The target is a class II aldolase/adducin N-terminal domain-containing protein from leotiomyceta.

Target sequence: MAPSAISPSTQETQPTPMSKPALPRSSNNEIQKKQKTPLEMISQGVSLPGIPTHPTFALHRQWMLEHMAIAFRVFARKGYTEGMSGHISTAACHTHSPAGKAWSTFARPLEMLNQDVTYFYGSAQAVYPDFGGVVFTAEEGERLAAALGSQGKGMILRNHGLLTVGSTVDEAAYLYTLMERSCEVQLLVEAAAANGVEKVFVPEESARYTFEMASDPEALYWEFQPDLEWEEHCSGGAHRL

Starting minibinder sequence: MKLTFEEKKEQIELVFGMESTVYKVMKEFKSPVKSYFMDVRGYLHLFFKNGKQAVLYLDENGEFEYEKIN

Computed backbone of the complex, before any changes:
């Protein structure tokens, strides 16, 4: 089954460099609008490919499973899955990674502290306010999905960890790395603020614009490819065995 | 591109269902997990500190099951 994507609104104040190739897309009316896609905007003068397409469902499914297996290895190498605390599907990532777990004890959204966290601007982030322990029910699945909401990309799970979702596992995994890093930054900033160093936030209009311009499933897919390629290099393709 | 609500719910249920099932197997095997990995077929391989092994998978009804290896 092919996932679908959200095209949220943001204002861009700081360009994000990209070096990934672009994949041709099927023609549609959006191409006729003459406005650059987020991927094109961040690549400036270099066409980067989109998410690969596949001629059959079976090939698409195999591709998703391979990327899921590699994402597991990437997360293990980053230290997110220590002690069996990381699980990845074809479009979602959940771990008890250190910074996300720590921030989750405050049950508060991430503040707009820098460009990275703007990927979670507004409705793109959520907080799940309940702790259910180790037992999971279908009813909790419903509540988690509802708390994430239609625009949600990442969620802080009170006293638990982080969850990200994307149109691809690659998008979800990259967003996870951003959310974990953003939690780490938030914790550092809180410690400094407690000692009298005042915060300065990305202005609201700039955060929204940056989110709108940069939070694109194809761009986020390509942001994950360096980690994926590095893992293939390091493991010699062992994920395929 | 954007997941529908139902697609998001399915993905959430998969990741948390896996987590919950691993805890059930830990309880049954009376051992913490030593290591684990996901293979390219979507099977989760569990290696327990007491030397036991299991493979988690989804059955034909979409429910998590496991098979003891030893």
């Amino acid at each position: 089954m092919a996932p679908s994507a959200i095209s949220p609104s943001t204002q861009e104040t700081q360009p994000t460099p990209m070096s990934k190739p672009a994949l041709p897309r099927s023609s549609n009316n959006e191409i006729q609008k003459k406005q650059k896609t987020p991927l094109e905007m961040i690549s400036q003068g270099v066409s980067l490919p989109g998410i690969p397409t596949h001629p059959t469902f079976a090939l698409h499914r195999q591709w998703m499973l391979e990327h899921m297996a590699i994402a597991f290895r990437v997360f293990a190498r980053k230290g997110y899955t220590e002690g069996m605390s990381g699980h990845i599907s074809t479009a979602a990532c959940h771990t008890h990674s250190p910074a996300g777990k720590a921030w989750s004890t405050f049950a508060r959204p991430l503040e707009m502290l820098n460009q990275d966290v703007t990927y979670f601007y507004g409705s793109a982030q959520a907080v799940y306010p309940d702790f259910g322990g180790v037992v999971f029910t279908a009813e909790e699945g419903e509540r988690l999905a509802a708390a994430l909401g239609s625009q949600g990309k990442g969620m802080i799970l009170r006293n638990h960890g982080l969850l990200t979702v994307g149109s691809t596992v690659d998008e979800a995994a990259y967003l996870y790395t951003l959310m974990e890093r953003s939690c780490e930054v938030q914790l550092l900033v809180e410690a400094a603020a407690a000692n009298g160093v005042e915060k300065v936030f990305v202005p609201e209009e700039s955060a929204r614009y940056t989110f709108e311009m940069a939070s694109d499933p194809e761009a986020l897919y390509w942001e994950f490819q360096p980690d994926l390629e590095w893992e293939e290099h390091c493991s010699g393709g062992a994920h395929r065995l | 591109m954007k997941l529908t609500f139902e697609e998001k719910k399915e993905q959430i249920e998969l990741v948390f269902g896996m987590e919950s099932t691993v805890y059930k197997v830990m309880k049954e095997f009376k051992s913490p997990v030593k290591s684990y990995f996901m293979d390219v077929r979507g099977y989760l391989h569990l290696f327990f500190k007491n030397g036991k092994q299991a493979v988690l998978y989804l059955d034909e009804n979409g429910e998590f099951e496991y098979e003891k290896i030893n």

All structures are predicted, and every change in binding is a model's assessment of the interface rather than a measurement.

## Design 1: V33I

V33I, in a binder loop, is computed to be neutral. Valine and the slightly larger isoleucine both rest against target M84, although the binder sits differently after the edit. The starting sequence remains the parent, the best design so far.

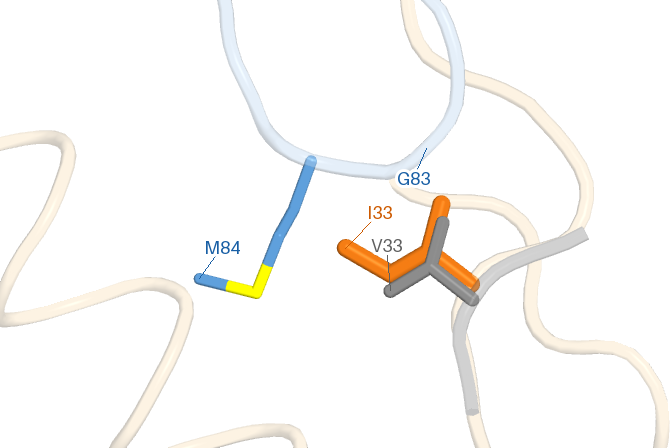
V33I beside target G83 and M84, with the old side chain gray, the new one orange and target residues blue. Each close-up shows one of several predicted models, with close polar atoms joined by dashes; the discussion ignores those that don't recur across predictions.

## Design 2: K2Y

The computed effect of K2Y is also neutral. In the binder's N-terminal loop, lysine only grazes target Q151 and S167. Tyrosine meets target P217 as the binder repositions, but this brings no predicted advantage and is not kept.

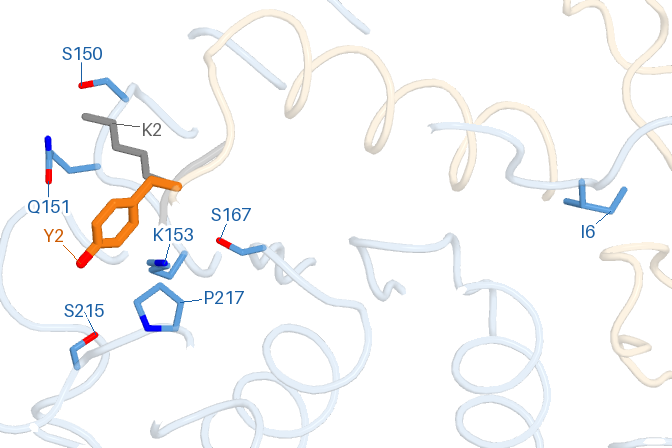
K2Y with target residues including Q151, S167 and P217.

## Design 3: E13S

E13S, in the binder's first helix, is computed to be favorable and becomes the parent. Both side chains touch target F136, so removing a charge beside that aromatic ring may help. The contacts alone do not explain the gain: binder K8 loses a hydrogen bond to the target G152 backbone, and binder K9 loses its salt bridge with target E142.

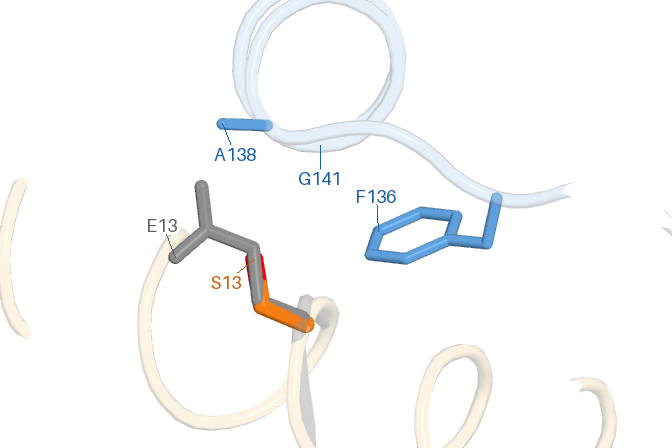
E13S with target F136, A138 and G141.

## Design 4: E10L

E10L leaves predicted binding essentially unchanged. The glutamate, in the first helix, lies against target P8, whereas leucine finds no lasting partner. Binder E19 also loses its hydrogen bond to target H160. The parent stands.

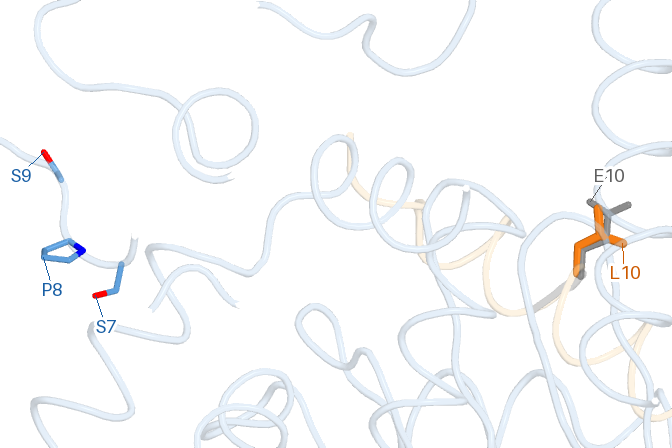
E10L near target S7, P8 and S9.

## Design 5: Q11A

Q11A is computed to be unfavorable and is dropped. From the first helix, glutamine hydrogen-bonds to target S89 and T90 and to the backbone of target T90 and A91. Alanine still touches A91 and makes a backbone hydrogen bond with S89, but a methyl group cannot replace the amide. The loss of this polar network is the likely cost.

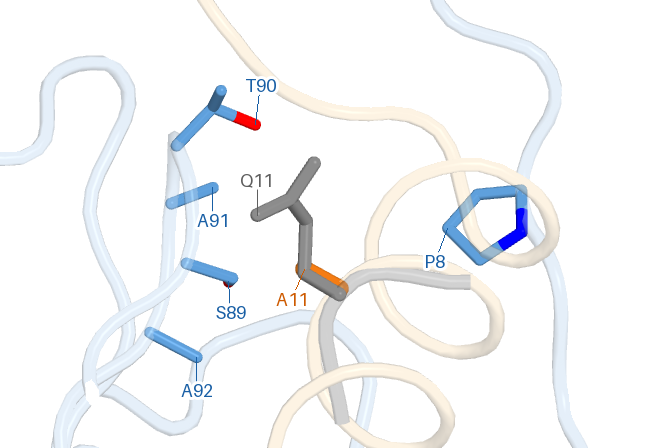
Q11A with target residues including S89, T90 and A91.

## Design 6: Y36K

Y36K, in the binder's first strand, is computed to be favorable and is carried forward. Tyrosine contacts target F72, T81 and M84 and hydrogen-bonds to the backbone of T81 and G86. Lysine keeps the F72 and T81 contacts while bonding to the backbone of target G83, S85 and G86. Its flexible chain and ammonium tip plausibly suit the loop's carbonyl oxygens better than a rigid phenol does. Binder E19 also rearranges, gaining a bond to the target G86 backbone and losing the one to target H160.

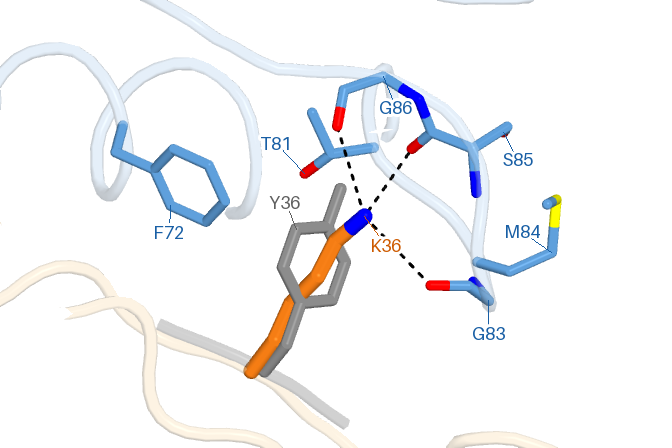
Y36K with target F72, T81 and the loop from G83 to G86.

## Design 7: D59N

Removing a charge from the third strand with D59N is computed to be neutral. Neither residue holds a stable contact with the target. Binder K36 loses its bond to the target G86 backbone without evident cost, and the parent is retained.

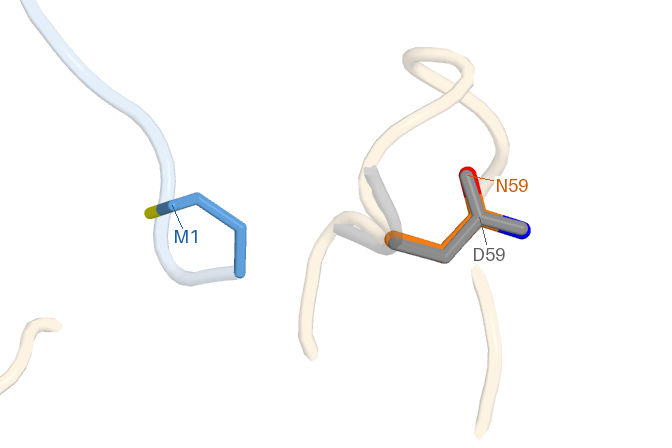
D59N near target M1.

## Design 8: E7A

E7A makes no appreciable computed difference and is not adopted. This first-helix glutamate only brushes target T10, so shortening it to alanine appears to give up little.

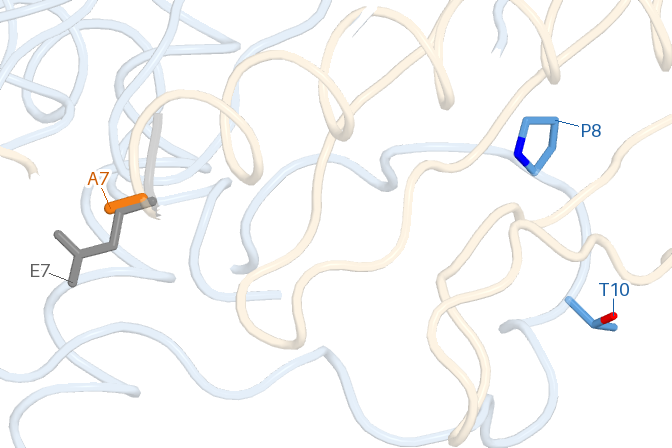
E7A near target P8 and T10.

## Design 9: F16L

F16L is computed to be favorable, giving a new parent. Phenylalanine projects from the first helix into a pocket lined by target H94, F136, L144, L157, H160 and L163. Leucine retains only H94, F136 and L163, but its neighbors adjust. Binder E19 regains its bond to target H160 and contacts H96, while releasing target S85 and G86. Binder K36 gains contact with target H87. The smaller hydrophobic side chain may let E19 settle among the histidines, showing that a residue touching more of the target need not fit better.

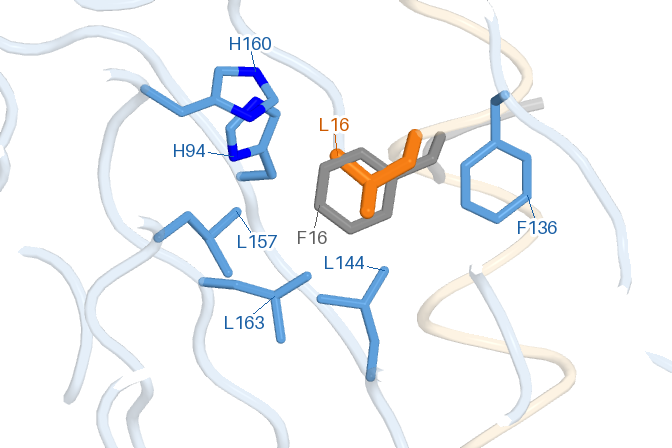
F16L with target H94, F136, L144, L157, H160 and L163.

## Design 10: G42K

G42K is computed to be strongly unfavorable and is discarded. The glycine, in the second strand, lies at the margin of target L65 and M68, and lysine gains no stable contact. The binder moves, separating its L16 from target L163 and its Y23 from target M84. There may be no room for a long side chain, or the fold may need a backbone shape that glycine adopts easily.

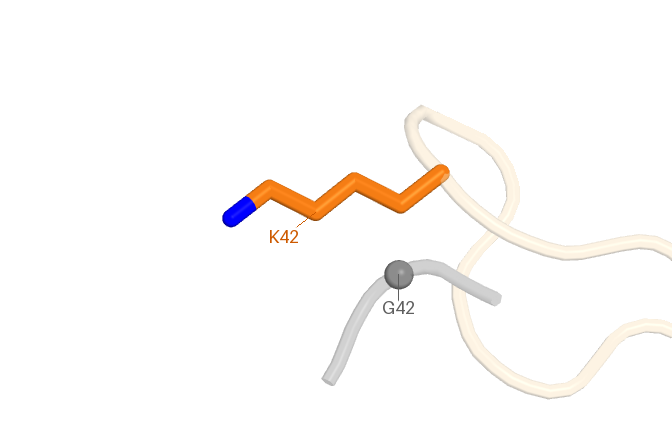
G42K with the old binder laid onto the new pose, where no target residue is near enough to draw.

## Design 11: E19L

The computed effect of E19L is unfavorable, so the parent stands. This first-helix glutamate hydrogen-bonds to target H94, H96 and H160. Leucine cannot make such bonds and instead lies against target G86 and H87. The binder also shifts, drawing its S13 from target F136 and its V15 from target H94. The carboxylate appears to help hold the helix in place.

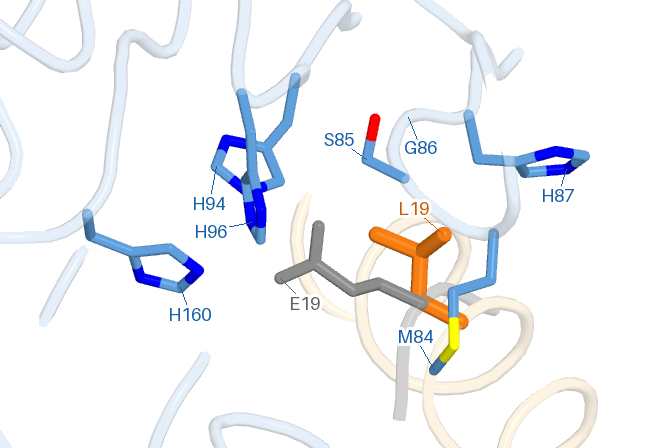
E19L with target residues including G86, H87, H94, H96 and H160.

## Design 12: F37Y

F37Y, in the first strand, is computed to be neutral and is left behind. Phenylalanine only skims target F72. Tyrosine also approaches target R73, but its hydroxyl makes no firm interaction.

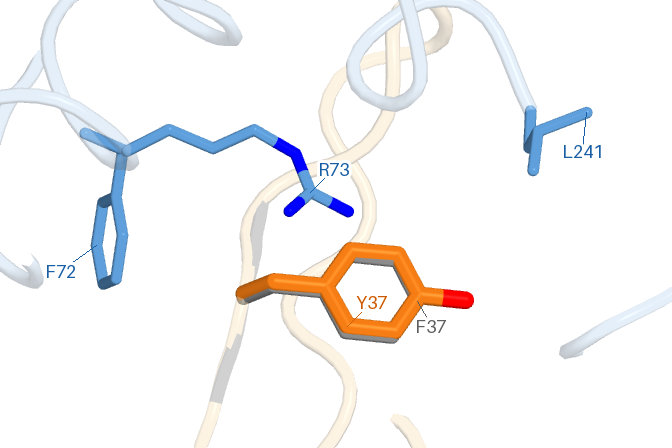
F37Y near target F72, R73 and L241.

## Design 13: F5L

With F5L, predicted binding holds level and the parent is unchanged. Near the start of the first helix, phenylalanine covers target E142, A145 and A146. Leucine contacts target A145 and G149, while binder K8 gains a bond to the target G152 backbone. Either hydrophobic shape seems adequate here.

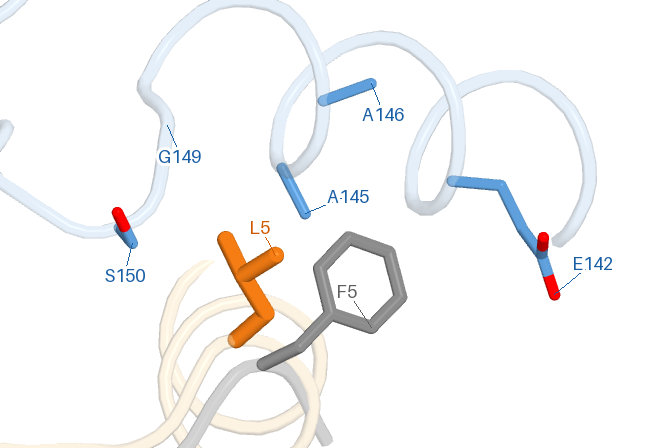
F5L with target residues including E142, A145, A146 and G149.

## Design 14: R41K

R41K is computed to be neutral and is not kept. Both residues give this binder loop a positive charge, and both make only glancing contact with target L65.

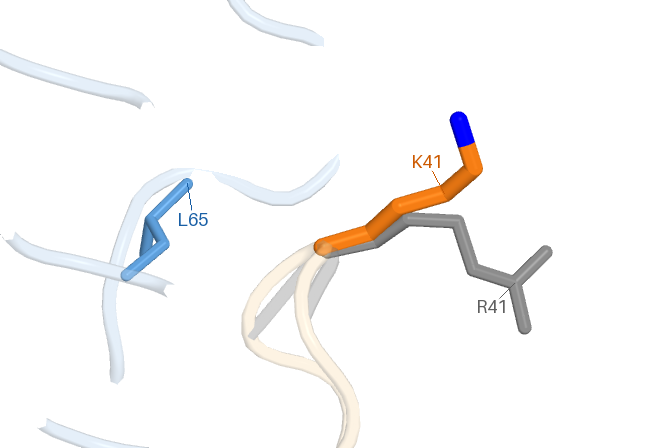
R41K near target L65.

## Design 15: V33K

V33K is computed to be strongly unfavorable and is set aside. In this parent, the loop valine touches target G83. Lysine adds a hydrogen bond to the G83 backbone and contact with target M84, but the binder is displaced. Binder K36 loses its bond to the target T81 backbone, and binder L16 leaves target L163. Since isoleucine is tolerated in the starting design, the trouble may be a second positive charge competing with K36 for the same target loop.

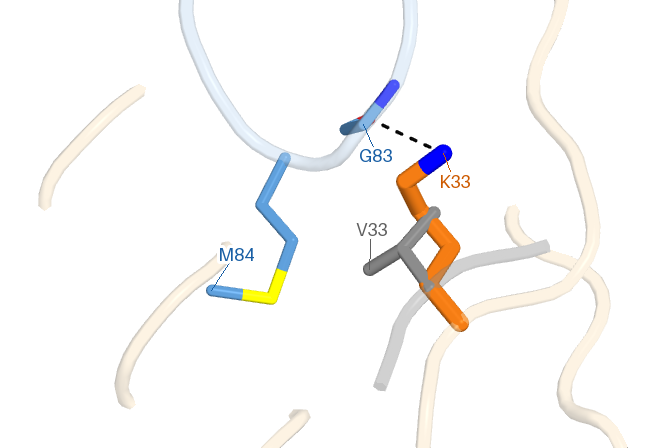
V33K with target G83 and M84.

## Design 16: E19R

Reversing the charge with E19R is computed to be unfavorable, and the parent is kept. Arginine bonds to target H96 and touches M84 and H87, but loses the glutamate's bonds to target H94 and H160. Binder L16 also parts from target L163. Together with E19L, this suggests that the histidines prefer a hydrogen-bond acceptor to a hydrophobic group or a bulky cationic donor.

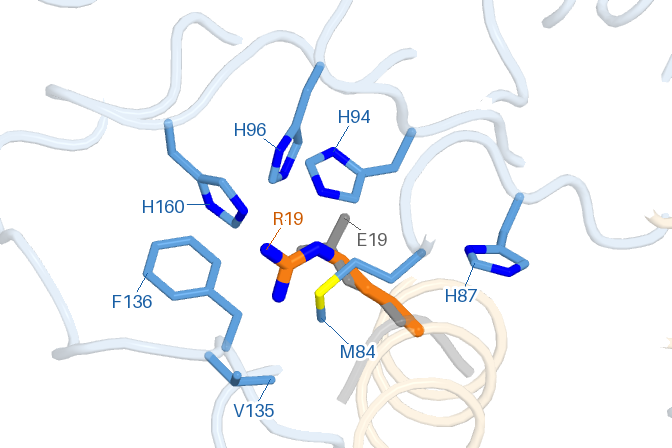
E19R with target residues including M84, H87, H94, H96 and H160.

## The final design

Design 9 is the best overall. It carries E13S, Y36K and F16L, and is computed to be far more favorable than the start, with a confidently predicted interface.

Final sequence: MKLTFEEKKEQISLVLGMESTVYKVMKEFKSPVKSKFMDVRGYLHLFFKNGKQAVLYLDENGEFEYEKIN

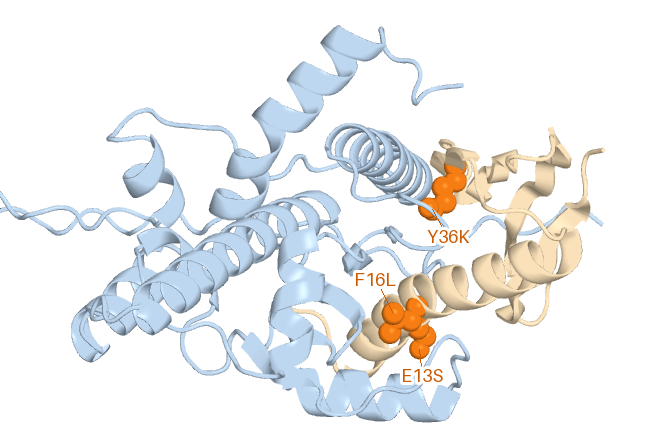
The final complex, with the target pale blue, the binder pale orange and side chains that differ from the start as orange spheres.

The predictions favor an interface carried mainly by the binder's first helix. Binder Q11 supplies an amide to the target loop at S89 to A91, and binder E19 supplies a carboxylate to target H94, H96 and H160. Leucine is preferred to phenylalanine at binder position 16, and small, uncharged serine to glutamate at 13, both beside target F136. On the first strand, binder K36 offers a flexible donor to the backbone of the target loop from T81 to S85.

Hydrophobic contacts complete the modelled interface, though these positions were not varied: binder I12 meets target L144, A145 and L163, binder V22, Y23 and M26 surround target M84, and binder M38 and L44 meet target F72.

The predictions disfavor alanine at binder position 11, leucine or arginine at 19, and especially lysine in place of binder V33 or G42. The edits tried at binder positions 2, 5, 7, 10, 37, 41 and 59 make little computed difference.